The target is a DUF6457 domain-containing protein from Micromonosporaceae: MTTTLDDWTTAVCAELGLDAAQVPVPALLDLTRSVAHQVLRPGAPIAAYLLGIAVGRGAEPAEAANRLRDLVANWPVQLGSEGPGDTRA

The starting antibody Fv, numbered sequentially along each chain: VH: EVQLVQSGAEVKKPGSSVKVSCKASGGTLSNSYISWVRQAPGQGLEWMGGIIPLFDDANYAQKFQGRVTITADESTSTAYMELSSLRSEDTAVYYCARLNLKHPDGEFSSWGQGTLVTVSS VL: NFMLTQPHSVSESPGKTVTISCTRSSGSKISDALYWYQQRPGSAPTTVIYRGDKRPSGVPDRFSGSIDSSSNSASLTISGLKTEDEADYYCQSFDTHLSEWVFGGGTKLTVL

Computed backbone of the complex, before any changes:
Amino acid sequence: MTTTLDDWTTAVCAELGLDAAQVPVPALLDLTRSVAHQVLRPGAPIAAYLLGIAVGRGAEPAEAANRLRDLVANWPVQLGSEGPGDTRA
Amino acid sequence: EVQLVQSGAEVKKPGSSVKVSCKASGGTLSNSYISWVRQAPGQGLEWMGGIIPLFDDANYAQKFQGRVTITADESTSTAYMELSSLRSEDTAVYYCARLNLKHPDGEFSSWGQGTLVTVSS
Amino acid sequence: NFMLTQPHSVSESPGKTVTISCTRSSGSKISDALYWYQQRPGSAPTTVIYRGDKRPSGVPDRFSGSIDSSSNSASLTISGLKTEDEADYYCQSFDTHLSEWVFGGGTKLTVL
């Protein structure tokens, strides 16, 4: 039996009493991929969890996600700093 | 449909604390955000804080930080708001309201009936 | 926190249309995390509009909501006014930065 992402998402939503139709899977994958590459791979699940908290408290999902995208885009380069005397962007 | 039933009216002295309960019936709190809102006589609505019971995650308005504690007990489907160091200006009707996180658009679908708390010497 | 500014009072005759505004202070954009509540004297509030323009079941379709990004404001419009619509009306939105809900000051609607 091959498990799909839809199957998993549906099962999680049923367990937690949530509506699977409202899960923004593509947007979440894009955001967490960006976190994993720009910040740290373990930061990806943490960012997704904290986004869920913010939305659960009442934040508009697109607004909250955009704030996180901006934070990722402005995150200082970690490894492989450019050239001698590199500056922080 | 979840119904919210609050505890009864209370009369308190300045400097004491009050704990108001909000019981959900016809459903569970685990898919909800429970908000606490108060209204002083003749005044508007004022948000105090709320909780996501599933995550035990509470947040508070800056004005009440340090004096208010919001908790939930999922086993009894009940949320609580405790306000300490009471003053006469804390006299108000206290409401709980539920945001249904399961609902596709996330509405505040129900409000409790309100709990009058009177603070007097 | 941002502020939500509502007119203190509005009035209009039965059968007419009234619009109540809710303007978010500058420096942050209004979003569809925006709610409208009706409160009759002595009663708990009830939700008449959620997420900017949606009506809960049981709310008459003469109640409508809208968001205007250019003026950073929301509006509650009540057409075909009835005397039973006389109440206080509050808007509410969420401050994502502070993780806090904010109420407008409220508007007393009188139906003359």
């Amino acid at each position: 039996m091959t498990t799909t992402l839809d199957d998993w998402t549906t099962a999680v939503c049923a367990e937690l009493g949530l509506d699977a139709a409202q899960v923004p899977v593509p947007a979440l994958l894009d955001l967490t991929r960006s976190v994993a590459h720009q910040v740290l791979r373990p930061g990806a699940p943490i960012a997704a969890y904290l986004l869920g908290i913010a939305v659960g408290r009442g934040a508009e999902p697109a607004e909250a996600a955009n704030r996180l995208r901006d934070l990722v885009a402005n995150w200082p380069v970690q490894l492989g700093s450019e050239g001698p005397g590199d500056t922080r962007a | 449909e979840v119904q919210l039933v609050q505890s009864g009216a209370e009369v308190k002295k300045p400097g004491s604390s009050v704990k108001v309960s909000c019981k959900a019936s016809g459903g569970t709190l685990s898919n909800s955000y429970i908000s606490w809102v108060r209204q002083a006589p003749g005044q508007g609505l004022e948000w105090m804080g709320g909780i996501i019971p599933l995550f035990d995650d509470a947040n508070y308005a800056q004005k009440f930080q340090g004096r208010v504690t919001i908790t939930a007990d999922e086993s009894t489907s009940t949320a609580y708001m405790e306000l300490s160091s009471l003053r006469s200006e804390d006299t108000a009707v206290y409401y709980c309201a539920r945001l249904n996180l399961k609902h596709p658009d996330g509405e505040f679908s129900s409000w409790g009936q309100g709990t009058l708390v009177t603070v007097s010497s | 926190n941002f502020m939500l500014t509502q007119p203190h009072s509005v009035s209009e005759s039965p059968g007419k249309t009234v619009t109540i505004s809710c303007t978010r202070s500058s420096g942050s954009k209004i979003s569809d995390a925006l709610y409208w509540y009706q409160q009759r004297p002595g009663s708990a509030p009830t939700t008449v509009i959620y997420r900017g323009d949606k009506r809960p079941s049981g709310v008459p379709d003469r109640f409508s909501g809208s968001i205007d990004s250019s003026s950073n404001s929301a509006s509650l419009t009540i057409s075909g006014l009835k005397t039973e619509d006389e109440a206080d009306y509050y808007c509410q939105s969420f401050d994502t930065h502070l993780s806090e809900w904010v109420f407008g000051g409220g508007t007393k609607l009188t139906v003359l």

All structures and binding effects here come from computation, not from measurement.

## Variant 1

The changes are heavy-chain Y to R at position 33 and P to Y at position 104, plus light-chain S to D at position 31. Predicted verdict: an impaired binder compared with the start. Originally, heavy-chain Y33 rests against target R57, heavy-chain P104 against target Q22, and light-chain S31 grazes target E63. The variant has no reliable pose. Like charges near R57 and E63 may be the trouble, but neither is tested alone.

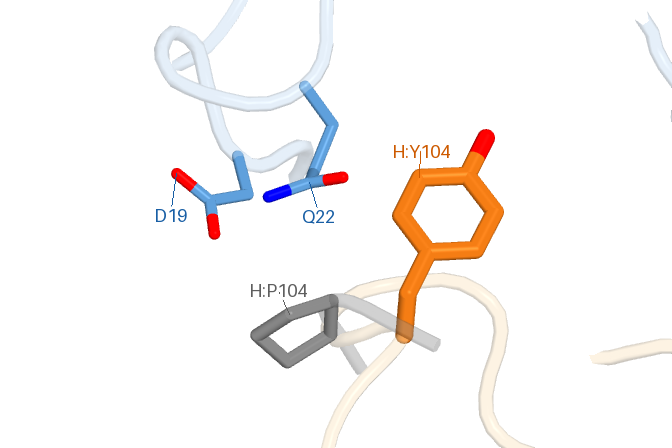
Heavy-chain P (gray) to Y (orange) at position 104, overlaid on the earlier pose, with target D19 and Q22 in blue. Each close-up shows one of several predicted models, with close polar atoms joined by dashes; the description keeps to bonds found in a majority of the models.

## Variant 2

Light-chain A to S at position 33, placed in the starting design, shifts predicted binding favorably. In CDR-L1, the alanine brushes target G58 and E60, and the serine only G58. Elsewhere, heavy-chain N31 gains a hydrogen bond to the target G17 backbone. The local contacts don't explain the gain, but the serine is kept.

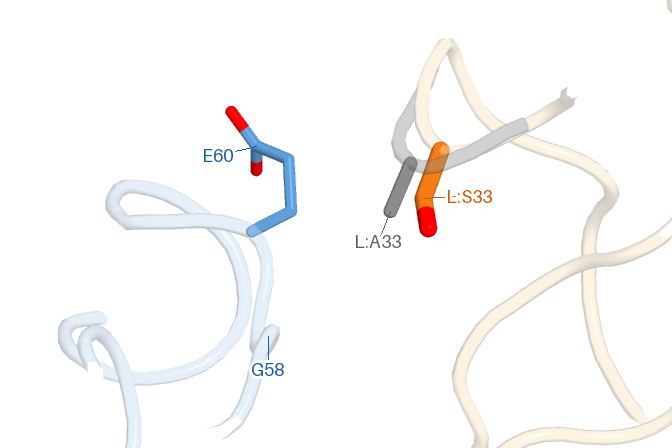
Light-chain A to S at position 33, with target G58 and E60.

## Variant 3

The predicted effect of heavy-chain P to T at position 104 with light-chain S to D at position 99, judged against the best design so far, is a large reduction in binding. P104 only skims target Q22, whereas S99 hydrogen bonds to target R57. Aspartate might seem a natural partner for arginine, but no dependable pose emerges, and the cause stays open.

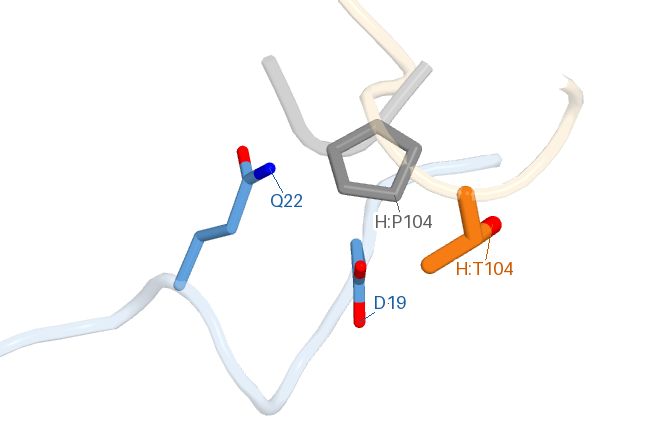
Heavy-chain P to T at position 104, overlaid on the earlier pose, with target D19 and Q22.

## Variant 4

Next come heavy-chain D to V at position 57 and P to K at position 104, plus light-chain F to E at position 94. Predicted verdict: a severely impaired binder. Heavy-chain D57 forms a salt bridge with target R57, light-chain F94 lies across target R57, G58 and A59, and the proline makes little contact. The variant cannot be placed reliably, plausibly because it removes a charge pair and puts a carboxylate where an aromatic ring packs.

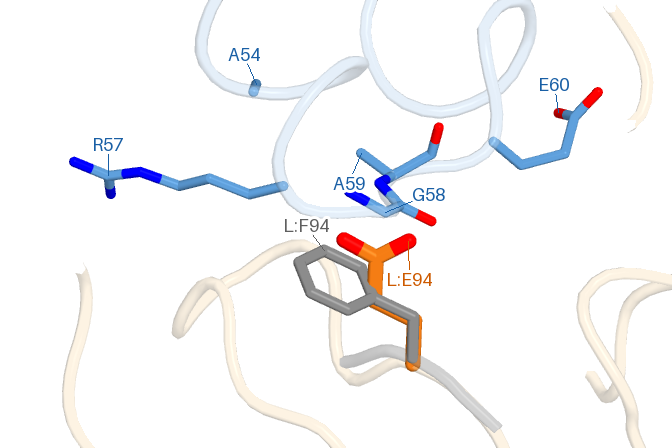
Light-chain F to E at position 94, overlaid on the earlier pose, with target R57, G58 and A59.

## Variant 5

Heavy-chain D to W at position 57 and light-chain F to Q at position 94, placed in the best design so far, shift predicted binding sharply for the worse. The same salt bridge and ring around target R57 are removed, and the pose is again uncertain. Neither replacement is charged, which suggests that losing the original side chains matters in itself.

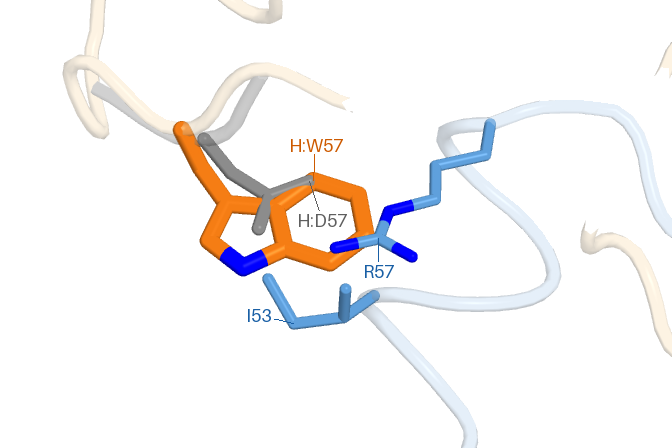
Heavy-chain D to W at position 57, overlaid on the earlier pose, with target I53 and R57.

## Variant 6

The computed effect of heavy-chain Y to W at position 33 with light-chain T to F at position 96 is a steep drop in binding. Y33 sits against target R57, while T96 contacts target A59, A64 and R67 and hydrogen bonds to target E63. Both replacements are bulkier, and phenylalanine has no hydroxyl. Crowding is possible, though there is no trustworthy pose to check.

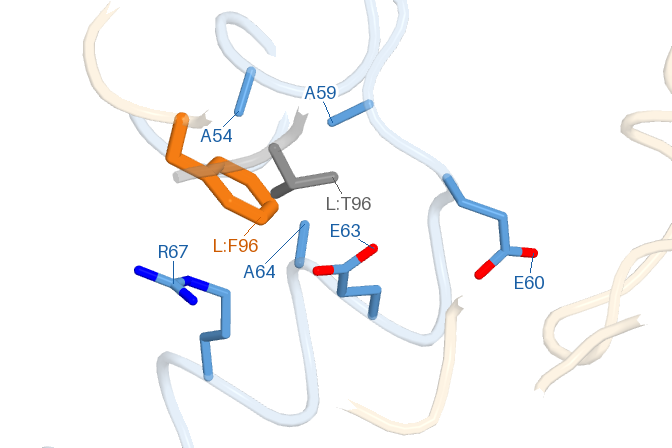
Light-chain T to F at position 96, with target A59, E63, A64 and R67.

## Variant 7

This variant has heavy-chain N to Y at position 31 and light-chain H to Y at position 97. Predicted verdict: a much poorer binder. N31 hydrogen bonds to the target G17 backbone, while H97 just reaches target R67. No clear pose results. A short polar side chain probably suits that backbone better than a long aromatic one.

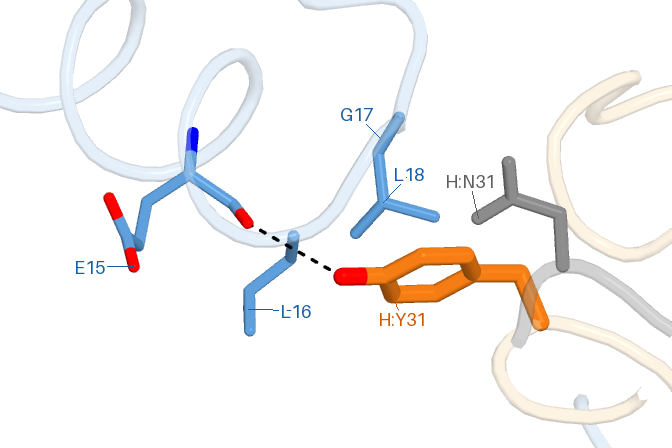
Heavy-chain N to Y at position 31, with target L16, G17 and L18.

## Variant 8

Light-chain F to Q at position 94 and H to W at position 97 move predicted binding far in the unfavorable direction. Of these CDR-L3 residues, F94 covers target R57 through A59, and H97 is marginal. Losing the phenylalanine is the likelier cause, but the pose is unresolved and the tryptophan may contribute.

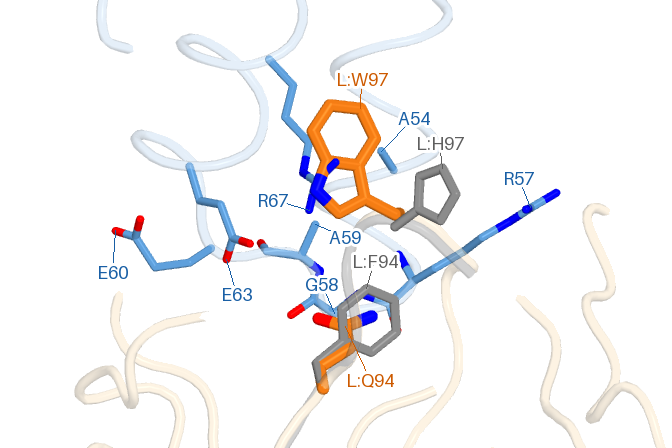
Light-chain F to Q at position 94 and H to W at position 97, overlaid on the earlier pose, with target R57, G58, A59 and R67.

## Variant 9

The effect of heavy-chain Y to D at position 33 on predicted binding is a large reduction. The ring that lies against target R57 is gone, and no convincing pose remains. This single change is instructive, because an opposite charge does not automatically suit an arginine. Aromatic rings pack well against its flat guanidinium group, and aspartate may simply be too short to reach.

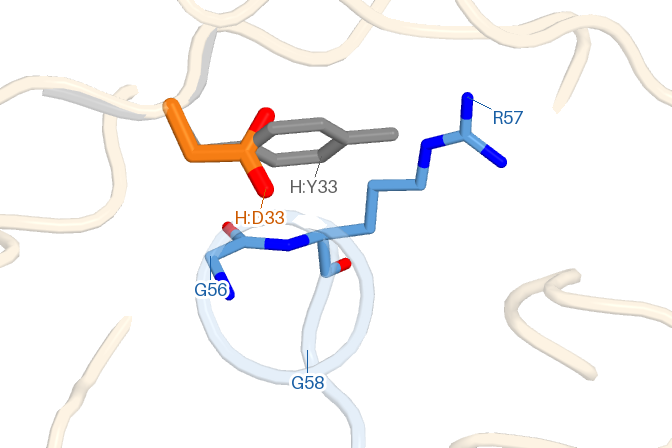
Heavy-chain Y to D at position 33, overlaid on the earlier pose, with target G56, R57 and G58.

## Variant 10

Here the change is light-chain D to W at position 32. Predicted verdict: an improved binder, so it carries forward. The aspartate holds no steady contact, and the tryptophan lightly touches target E60. Its neighbors gain more: light-chain S31 hydrogen bonds to target E63, and light-chain S33 bonds to the target G58 backbone and rests against E60. Removing a negative charge may let CDR-L1 settle against this acidic patch.

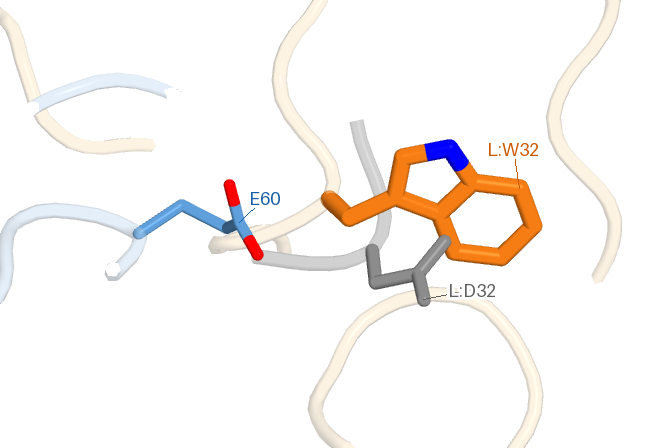
Light-chain D to W at position 32, with target E60.

## Variant 11

Heavy-chain N to S at position 31, F to I at position 55 and P to G at position 104 together shift modelled binding favorably, and all are kept. S31 hydrogen bonds to the backbone of target L16 as well as G17. I55 retains the contact with target I53 but not Y49, and G104 only grazes target Q22 and V55.

Heavy-chain K102 also gains a backbone-to-backbone hydrogen bond with target D19, while light-chain H97 loses its bond to target R67. Glycine may free CDR-H3 to make the new pairing, but no change can be credited individually.

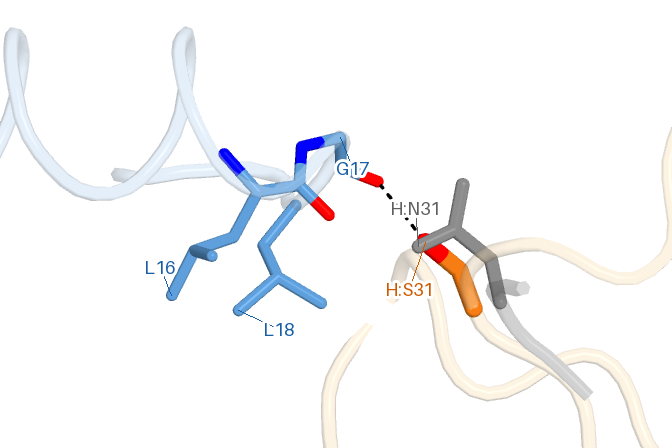
Heavy-chain N to S at position 31, with target L16, G17 and L18.

## Variant 12

Against the best design so far, the predicted effect of heavy-chain S to Y at position 31 with light-chain F to L at position 94 is a large loss of binding. The tyrosine touches target G17 without serine's backbone hydrogen bonds. The leucine reaches target A59 but not R57 or G58, so hydrophobicity alone seems not to replace the ring. Other packing is lost too, and new light-chain hydrogen bonds to target E63 and R67 do not compensate.

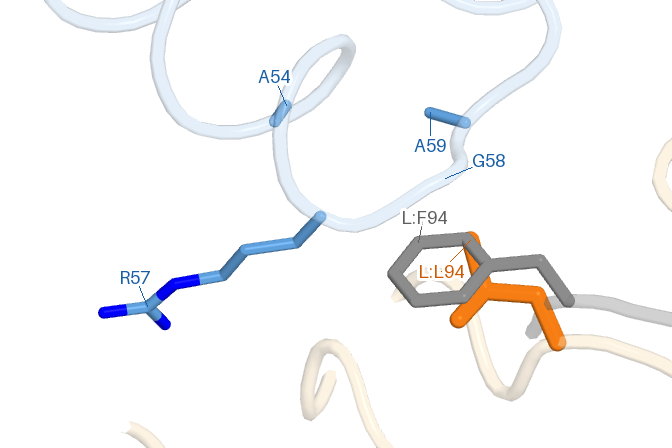
Light-chain F to L at position 94, with target R57, G58 and A59.

## Variant 13

The heavy chain takes D to Y at position 57, A to Y at position 58 and N to Q at position 59. Predicted verdict: a greatly impaired binder. These CDR-H2 residues all face target R57, with D57 supplying the salt bridge, A58 a faint touch and N59 packing. Without a reliable pose, lost charge and added bulk both remain reasonable explanations.

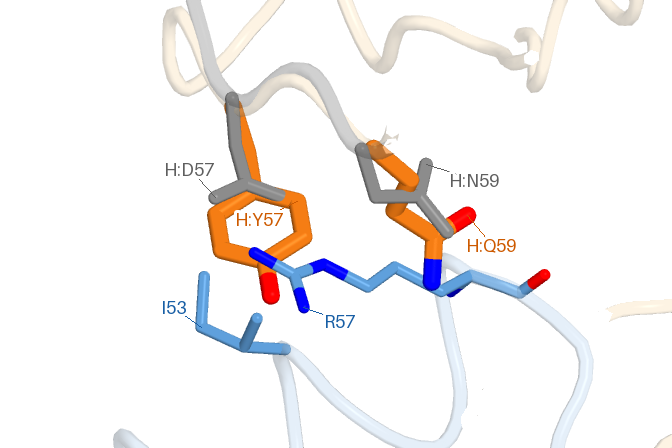
Heavy-chain D to Y at position 57 and N to Q at position 59, overlaid on the earlier pose, with target I53 and R57.

## Variant 14

Heavy-chain H to S at position 103 leaves predicted binding about where it was. The histidine hydrogen bonds to target D19, whereas serine only brushes target D19 and Q22. Heavy-chain K102 picks up contact with target G17, perhaps offsetting the loss. The histidine stays.

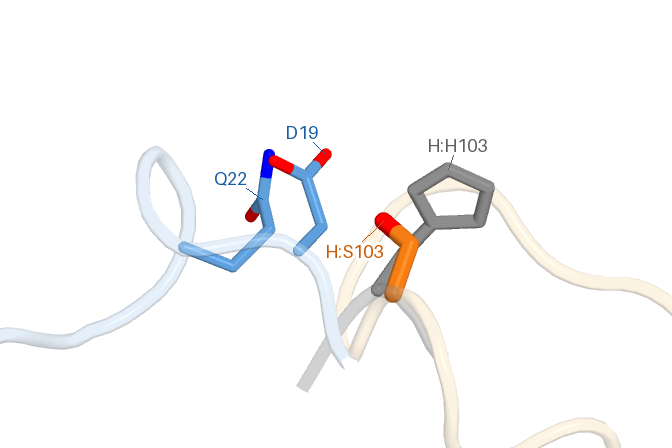
Heavy-chain H to S at position 103, with target D19 and Q22.

## Variant 15

The computed effect on binding of heavy-chain D to A at position 105 with light-chain T to E at position 96 is an improvement, and both carry forward. A105 keeps the contact with target P61. E96 still lies against target R67, but gives up threonine's contact with target A59 and hydrogen bond to E63.

Meanwhile, light-chain W32 gains a backbone hydrogen bond to target E63, and light-chain R51 forms a salt bridge with target E60. Alanine may suit the nonpolar proline and its acidic neighbor better than aspartate does, although the two changes are not separated.

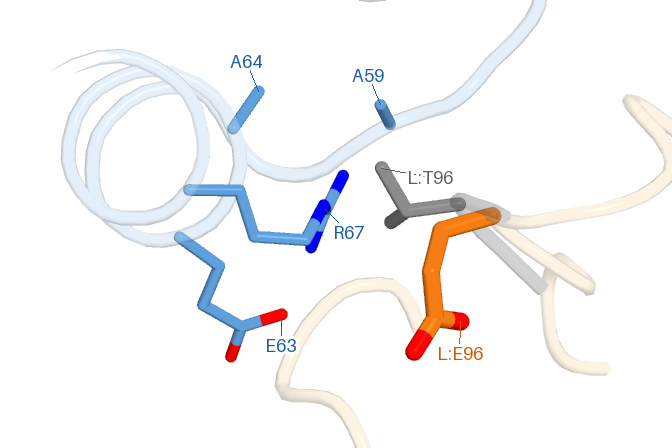
Light-chain T to E at position 96, with target A59, E63 and R67.

## Variant 16

The change is light-chain K to L at position 54. Predicted verdict: an equivalent binder. Neither side chain holds a contact with the target from this CDR-L2 position, which probably explains the indifference. The lysine is retained.

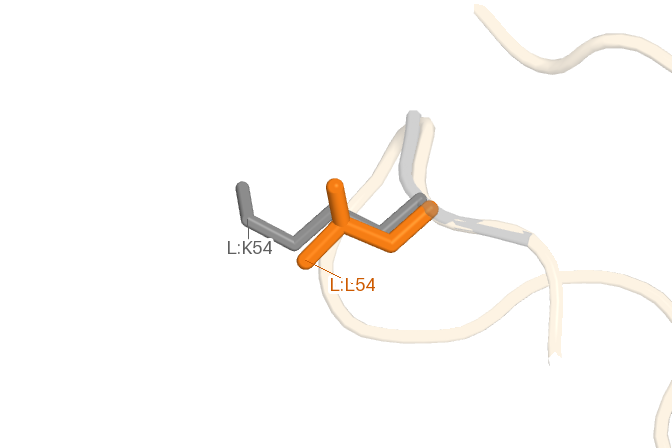
Light-chain K to L at position 54, with no target residue close enough to draw.

## Variant 17

Light-chain S to T at position 31 and S to D at position 33 shift predicted binding strongly for the worse. S31 hydrogen bonds to target E63, and S33 bonds to the target G58 backbone while touching E60. The variant has no settled pose. Repulsion between the new aspartate and target E60 is plausible, though threonine's extra methyl could also interfere.

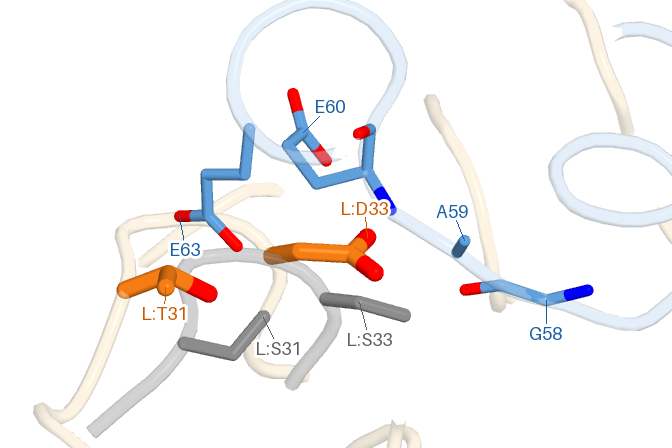
Light-chain S to T at position 31 and S to D at position 33, overlaid on the earlier pose, with target G58, E60 and E63.

## Variant 18

The predicted effect of heavy-chain H to S at position 103, now judged against variant 15, is neutral. Serine keeps contact with target Q22 but loses histidine's packing and hydrogen bond with target D19. That bond seems to add little, as often happens when water can take a partner's place. The change is not kept.

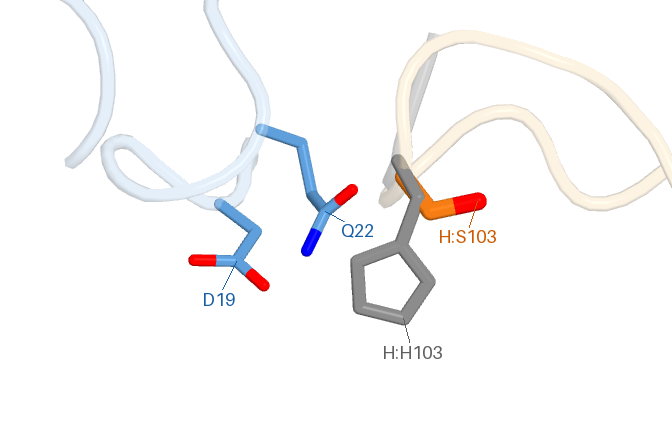
Heavy-chain H to S at position 103, with target D19 and Q22.

## What the predictions favor

The best design overall is variant 15, predicted to bind far better than the start and modelled with a confident interface. It carries heavy-chain S31, I55, G104 and A105, and light-chain W32, S33 and E96.

Its sequence: VH: EVQLVQSGAEVKKPGSSVKVSCKASGGTLSSSYISWVRQAPGQGLEWMGGIIPLIDDANYAQKFQGRVTITADESTSTAYMELSSLRSEDTAVYYCARLNLKHGAGEFSSWGQGTLVTVSS VL: NFMLTQPHSVSESPGKTVTISCTRSSGSKISWSLYWYQQRPGSAPTTVIYRGDKRPSGVPDRFSGSIDSSSNSASLTISGLKTEDEADYYCQSFDEHLSEWVFGGGTKLTVL

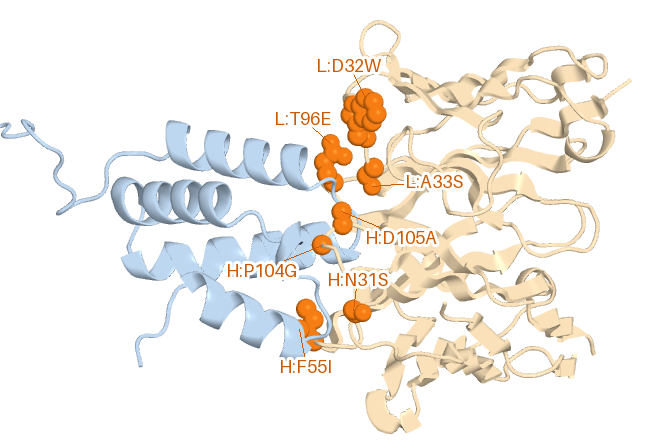
The final complex, with the target pale blue, the binder pale orange and side chains that differ from the start as orange spheres.

The predictions favor a binder that surrounds target R57 and the adjoining G58 and A59. That means aromatic rings at heavy-chain Y33 and light-chain F94, an acid at heavy-chain D57, and hydrogen bonds from light-chain S99 and W101. Every variant that replaces Y33, D57, F94 or S99 fares worse, although only Y33 is tested alone.

On one flank, the target backbone from L16 to D19 appears to suit a small polar residue at heavy-chain position 31 and backbone pairing with heavy-chain K102. On the other, target E60 and E63 are met by light-chain S31, W32, S33 and R51. Heavy-chain I52, I55, L101 and A105 add nonpolar packing, while heavy-chain position 103 and light-chain position 54 tolerate the changes tried.

The predictions argue against disturbing the residues around target R57, putting tyrosine at heavy-chain position 31, or placing acids at light-chain positions 31 to 33. That charge preference looks local, since the best design accommodates light-chain E96 beside target R67.